A minibinder against a bacterial virulence factor domain-containing protein

The target, a bacterial virulence factor domain-containing protein or one domain of it: MATYKILYWQEVPSQIRAEDGEDEITLPMPPKFMERIDQLATQRGLHGSDDYLAQWRWSDEEEREGSAQEVAEAVKAELESNCP

The starting binder, 93 residues long: GSKSVVERVREILRNPSRSFREKLRAIERALEEVEELSEEEKEELRELLRDIKEEAEKSPELARELKEALRRAAGKVIPVIRYMIGQLYAALQ

Predicted starting complex, target first:
């Protein structure tokens, strides 16, 4: 059993943090997610201000069966499948 | 020759005569000069930012100083550094 949360910039995920009784895992999303965040920040006028930093938010924590690594990888795959 | 930004940040962090605030200001200036990073430099910079975070976690005052430095730097750096800074900012709660 692991808990996990996702770090977002507005609607875009950037990384997954997962923990179990043994390990703590931080798993990054692929580079295209950083590129999308940069694109949106530029389009929305946020890339050069305190407003950029204010957009980072953690999701609520959720539980899922598996190790921290297994859960983080499953969540990453689900998030990747939702990306256009 | 010129030094990589990673070498410059390491030297700033190792300087025992500078306060944390002075180190952050010097690091901010070094990061503003960066136009690109290799994949190796990206990984090394992530490690250095983790070290800076660990130092900032020693007290609420150091954490506040780091948050203020990150806010000043975010608009002045290339996108990959801004992204790293954003993730660090979020991790400081």
């Amino acid at each position: 059993m692991a808990t996990y949360k996702i770090l977002y910039w507005q609607e875009v995920p950037s990384q997954i943090r997962a923990e179990d009784g043994e390990d703590e895992i931080t798993l990054p999303m692929p580079p295209k997610f950083m590129e999308r965040i940069d694109q949106l920040a530029t389009q929305r006028g946020l890339h050069g201000s305190d407003d950029y930093l204010a957009q980072w938010r953690w999701s609520d924590e959720e539980e899922r069966e598996g190790s921290a690594q297994e859960v983080a990888e499953a969540v990453k795959a689900e998030l990747e499948s939702n990306c256009p | 020759g010129s030094k990589s930004v990673v070498e410059r940040v390491r030297e700033i962090l190792r300087n025992p005569s500078r306060s944390f605030r002075e180190k952050l200001r010097a690091i901010e200036r070094a990061l503003e000069e960066v136009e690109e990073l290799s994949e190796e430099e990206k990984e090394e910079l992530r490690e250095l930012l983790r070290d800076i975070k660990e130092e900032a976690e020693k007290s609420p005052e150091l954490a506040r100083e780091l948050k203020e430095a990150l806010r000043r730097a975010a608009g002045k750096v290339i996108p990959v550094i801004r992204y790293m800074i954003g993730q660090l900012y979020a991790a400081l709660q």

The binder met the site with two helices. Helix 4 lay against target Asp50 and Leu53, while helix 5 covered a largely hydrophobic surface, including target Leu7, Met34, Ile37, Tyr52 and Trp56, with polar footholds at Ser14 and Asp38. All structures and outcomes here were computed, not measured. Each mutant was made from and compared with the reference, the best design up to that point.

The first mutant combined Leu70 to Thr, Arg71 to Gln and Arg82 to Tyr. Leu70 had grazed target Leu53, Arg71 lay against Asp50 and Leu53, and Arg82 salt-bridged Asp38 while contacting His47 and Tyr52. When introduced, these mutations severely impaired predicted binding. Gln71 hydrogen-bonded to target Asp50, but Tyr82 kept only Tyr52. Losing the charge pair probably hurt.

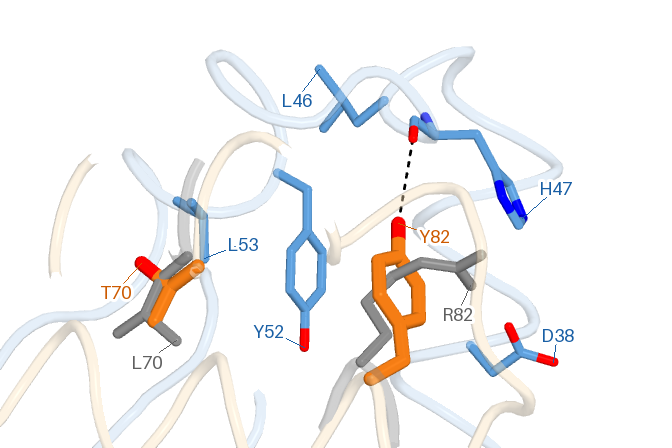
Arg82 to Tyr and Leu70 to Thr, old side chains gray and new orange, with target Asp38, His47, Tyr52 and Leu53 in blue. Throughout, dashed lines are the polar contacts of just the one model drawn; the discussion ignores those that don't recur across predictions.

Next came Ala74 to Ile, Gly75 to Lys and Ala90 to Met. Ala74 had touched target Leu53, Gly75 brushed His47 and Gly48, and Ala90 met Leu7 and Trp58. This mutant was predicted to bind about the same. The larger side chains added packing, but binder Arg71 left target Leu53, perhaps cancelling the gain. The starting design remained the reference.

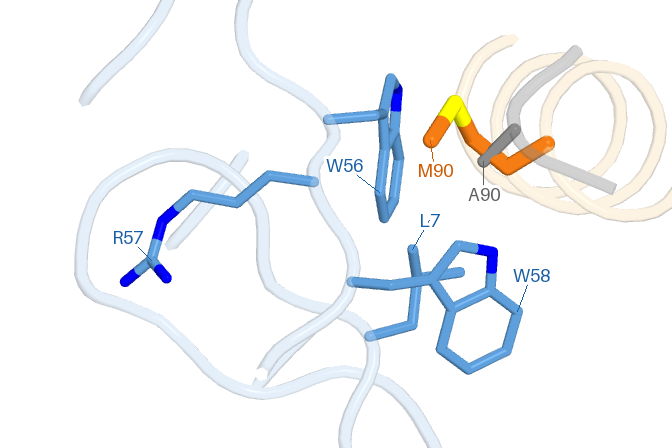
Ala90 to Met, with target Leu7, Trp56, Arg57 and Trp58.

Ala26 to Arg, at a position without steady target contact, was paired with Leu70 to Ile, at the fringe of target Leu53. Adding them was expected to tighten binding, and both were carried forward. Ile70 settled against Leu53, while binder Arg71 gained a salt bridge to target Asp50 and a backbone hydrogen bond to Ser49, although binder Arg82 lost its bond to His47. Arg26 made no steady contact, so improved seating of helix 4 seemed the likelier explanation, but neither mutation was tested alone.

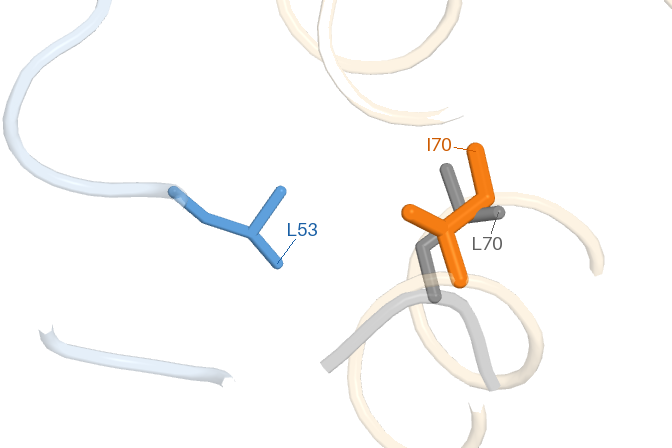
Leu70 to Ile, with target Leu53.

Ile70 to Val, Ala73 to Gly and Gln87 to Arg followed. Ile70 had rested on target Leu53, Ala73 had no steady partner, and Gln87 hydrogen-bonded to Ser14 beside Leu7 and Trp56. The computed result was a large loss of binding. Val70 retained its contact, but Arg87 traded target Ser14 and Leu7 for Gln15. Arginine may have been too long, and glycine may have loosened helix 4.

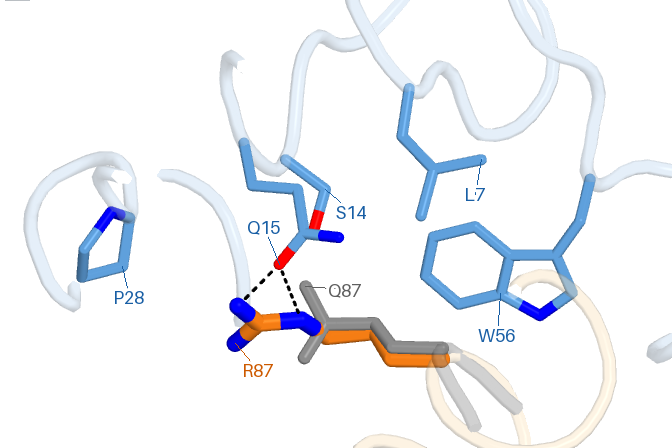
Gln87 to Arg, with target Leu7, Ser14, Gln15 and Trp56.

Another mutant joined Arg71 to Glu, Ala73 to Gly and Pro79 to Arg. Arg71 had engaged target Ser49, Asp50 and Leu53, and Pro79 lay against Asp38. The prediction was much weaker binding. No reliable bound arrangement emerged, so repulsion between Glu71 and target Asp50 was only a plausible cause.

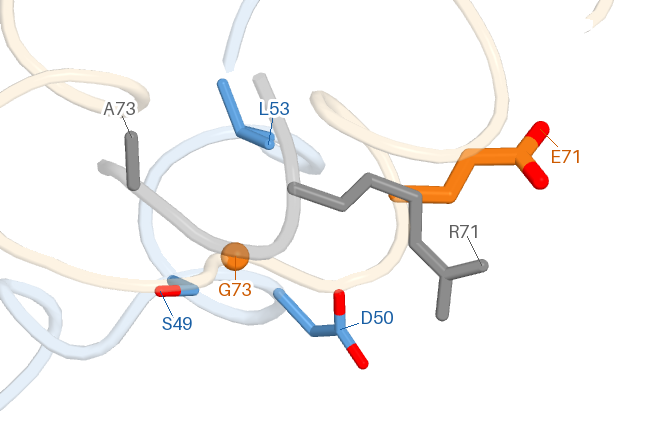
Arg71 to Glu and Ala73 to Gly, laid onto the reference pose, with target Ser49, Asp50 and Leu53.

Tyr83 to Ser came with Ala90 to Phe. Tyr83 had nestled among target Ser14, Met34, Ile37 and Trp56, and Ala90 against Leu7, Trp56 and Trp58. Together they greatly impaired modelled binding, leaving the binder's placement uncertain. Serine probably left a hydrophobic gap, while phenylalanine may have crowded its neighbours.

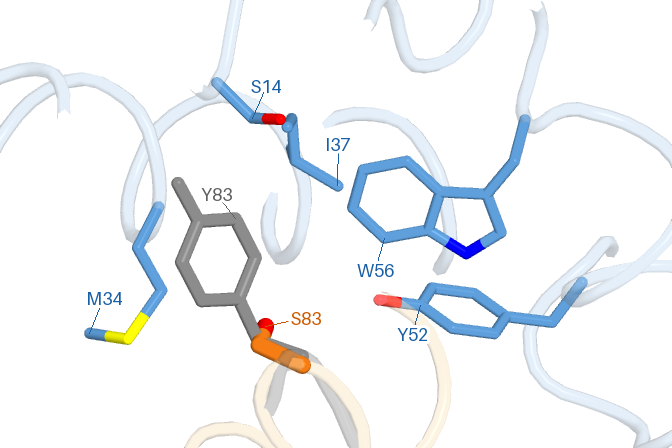
Tyr83 to Ser, laid onto the reference pose, with target Ser14, Met34, Ile37 and Trp56.

Tyr83 to Phe and Tyr89 to Met altered that same ring and another resting on target Leu53. This mutant bound worse in the prediction. Both replacements kept their packing partners, so the contacts did not explain the decline.

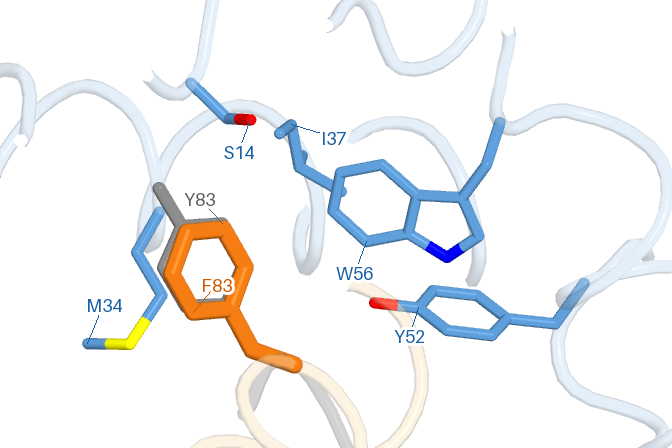
Tyr83 to Phe, with target Ser14, Met34, Ile37 and Trp56.

Then came Ala74 to Val, Arg82 to Tyr and Tyr89 to Phe. Ala74 had touched target Ser49 and Leu53, Arg82 Asp38 and Tyr52, and Tyr89 Leu53. Adding these was expected to make binding far weaker. Their packing survived, but the Asp38 salt bridge vanished and binder Arg71 lost target Ser49 and Leu53. The missing charge was again a suspect, and valine may have shifted helix 4.

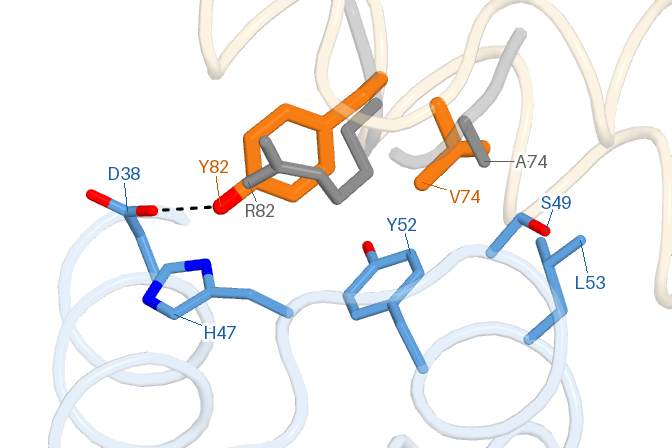
Arg82 to Tyr and Ala74 to Val, with target Asp38, Ser49, Tyr52 and Leu53.

Arg50 to Leu and Lys53 to Glu, on binder helix 3, accompanied Val80 to Ala. Only Val80 had a steady partner, target Met34. The result was a predicted improvement in binding, and all three joined the reference. Leu50 lay against target Thr26, Glu53 salt-bridged Arg17, and binder Arg46 reached Pro28. Ala80 only grazed Met34, while binder Gln87 gained a hydrogen bond to the Ser14 backbone. Replacing positive charges near a target arginine plausibly let helix 3 join the interface, though the smaller residue at 80 could also have helped.

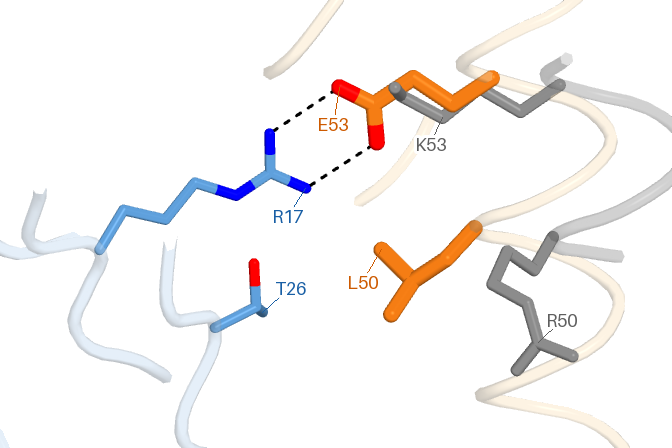
Arg50 to Leu and Lys53 to Glu, with target Arg17 and Thr26.

Glu39 to Lys was paired with Gln87 to Phe. Glu39 had skimmed target Pro31, and Gln87 bonded to both the side chain and backbone of Ser14. The prediction was a sharp weakening of binding. Lys39 found no steady partner. Phe87 packed into the site but could not supply those hydrogen bonds, and binder Tyr83 lost its own to the Ser14 backbone, suggesting that this spot needed a polar partner.

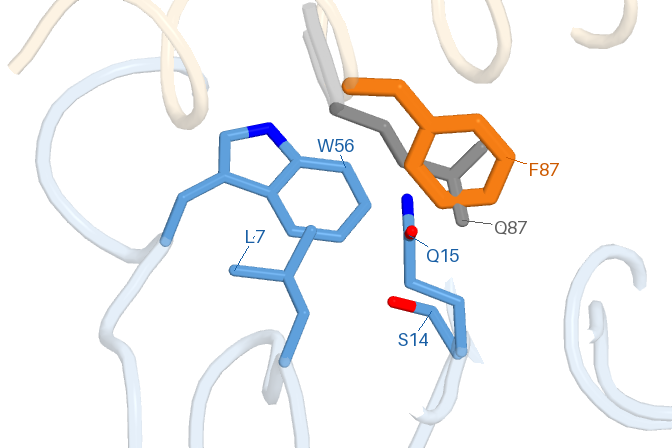
Gln87 to Phe, with target Leu7, Ser14, Gln15 and Trp56.

Ile70 to Lys and Ala80 to Phe replaced residues that had respectively pressed on target Leu53 and brushed Met34. Once introduced, they badly impaired predicted binding, with no dependable pose. Lysine may have suited the leucine poorly, or phenylalanine may have lacked room.

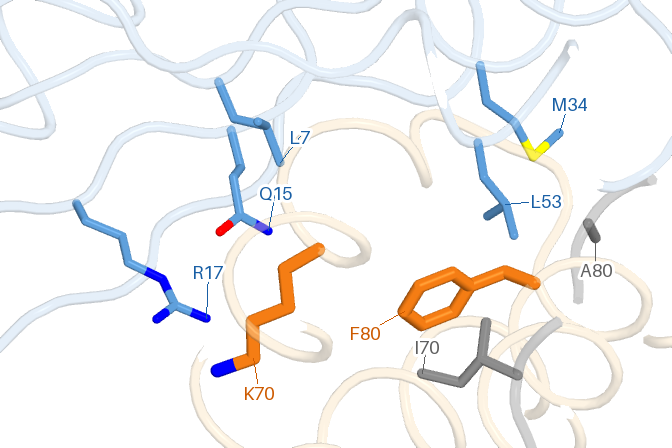
Ile70 to Lys and Ala80 to Phe, laid onto the reference pose, with target Leu7, Gln15, Arg17, Met34 and Leu53.

Lys42 to Phe, Glu53 to Gln and Arg82 to Glu came together. Lys42 had grazed target Met34, while Glu53 and Arg82 paired with Arg17 and Asp38. This mutant was computed to bind far worse. Phe42 leaned on target Met34 and Glu82 hydrogen-bonded to His47, but both salt bridges disappeared. An acid near Asp38 probably compounded the loss.

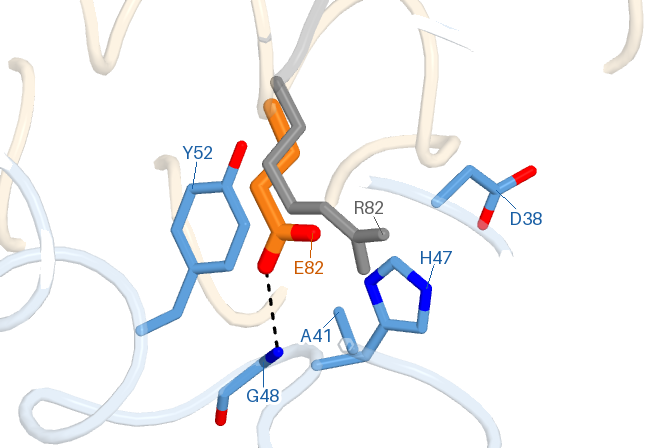
Arg82 to Glu, with target Asp38, His47 and Tyr52.

Gln87 to Ser and Tyr89 to His changed the partners of target Ser14 and Leu53. Adding them made expected binding much weaker. His89 kept Leu53, but Ser87 touched only Trp56, probably being too short to reach Ser14. Binder Leu50 also left target Thr26.

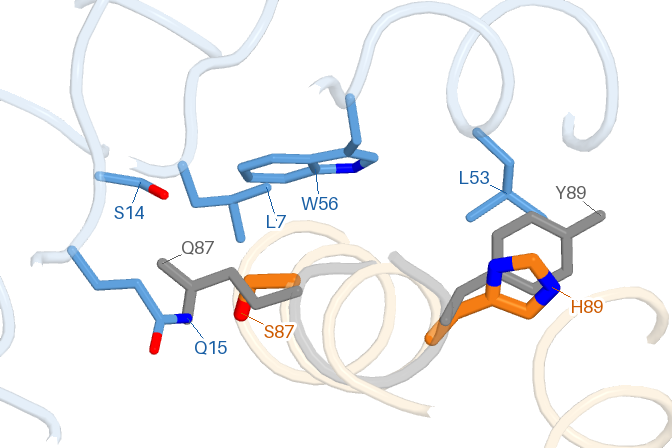
Gln87 to Ser and Tyr89 to His, with target Leu7, Ser14, Leu53 and Trp56.

Tyr83 to Val and Tyr89 to Val replaced the ring among target Met34, Ile37 and Trp56 and the one against Leu53. The modelled result was a large loss of binding, and the complex could not be placed reliably. Valine likely filled too little space, and its branched side chain generally disfavours helices.

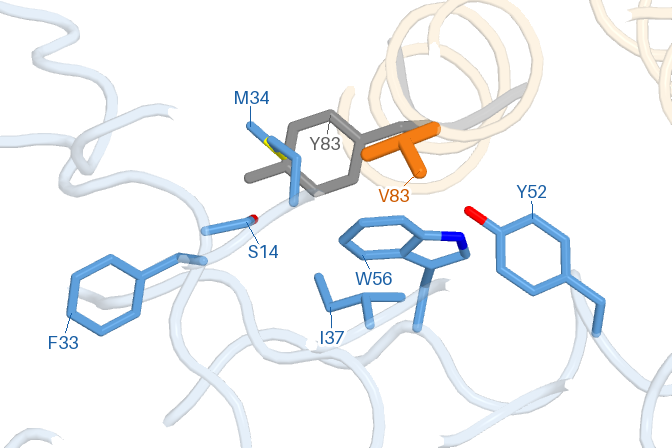
Tyr83 to Val, with target Ser14, Phe33, Met34, Ile37 and Trp56.

Arg46 to Glu, Pro79 to His and Arg82 to Ile followed. Arg46 had touched target Pro28, and the other two Asp38. The prediction was greatly weakened binding. Without a trustworthy pose the cause stayed open, though isoleucine could not have preserved the salt bridge.

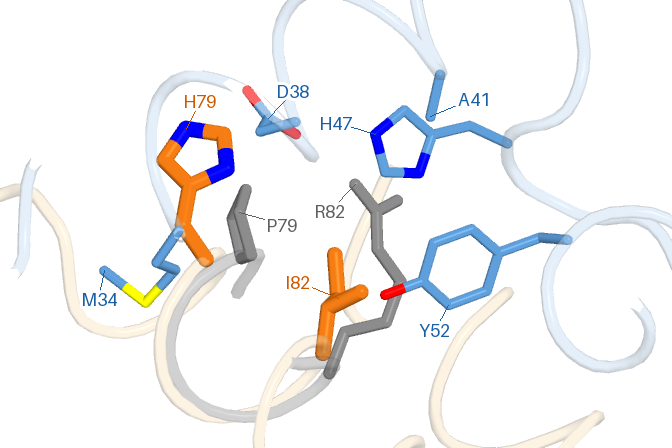
Arg82 to Ile and Pro79 to His, with target Met34, Asp38 and Tyr52.

Glu53 to Ala, Gln87 to Asn and Ala91 to Arg changed the partners of target Arg17 and Ser14, plus a residue skirting Arg17 and Trp58. In this binder they severely impaired computed binding. Asn87 bonded to target Ser14 and Gln15 but missed the Ser14 backbone and Leu7. Helix 3 lost its contacts with Arg17, Thr26 and Pro28, plausibly because Arg17 now faced the like charge of binder Arg91 with no Glu53 to attract it.

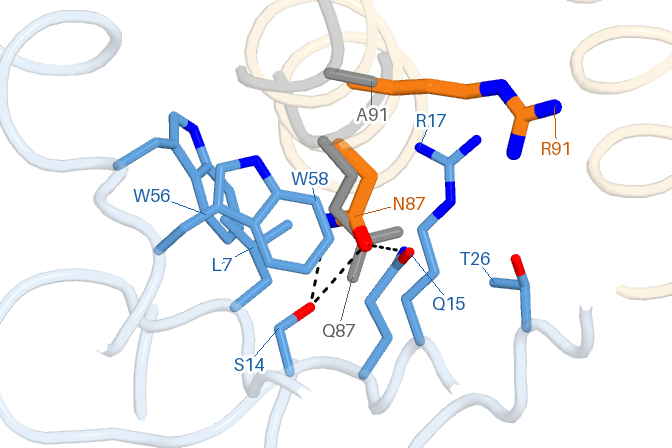
Gln87 to Asn and Ala91 to Arg, with target Ser14, Gln15, Arg17 and Trp58.

The best design carried Ala26 to Arg, Arg50 to Leu, Lys53 to Glu, Leu70 to Ile and Val80 to Ala. It had a confidently modelled interface and was predicted to bind far better than the start.

Its sequence: GSKSVVERVREILRNPSRSFREKLRRIERALEEVEELSEEEKEELRELLLDIEEEAEKSPELARELKEAIRRAAGKVIPAIRYMIGQLYAALQ

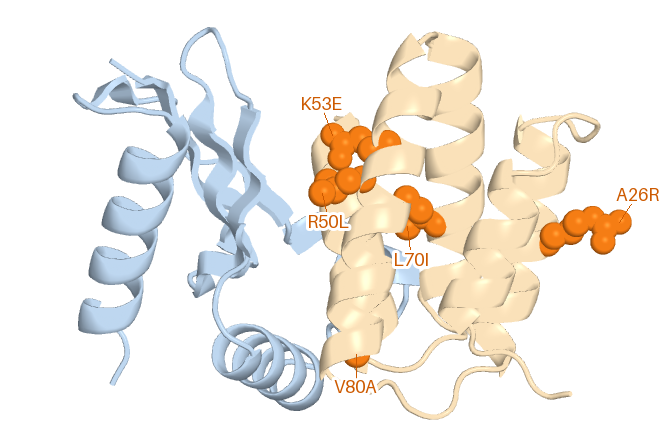
The final complex, target pale blue and binder pale orange, with side chains that differ from the start as orange spheres.

The predictions favoured a binder centred on helix 5: Tyr83 against target Met34, Ile37 and Trp56, the Gln87 amide reaching Ser14, and a positive Arg82 opposite Asp38. They also favoured covering target Leu53 with Ile70, Ala74 and Tyr89, and pairing Arg71 with target Asp50. On helix 3 they preferred a hydrophobic residue at 50 for target Thr26 and an acid at 53 for Arg17, together with a small residue at 80 on helix 5. Since mutations always came in groups, these assignments remained inferences. The changes to avoid appeared to be shrinking the ring at 83, replacing Gln87 or Arg82, and placing like charges beside target Arg17, Asp38 or Asp50.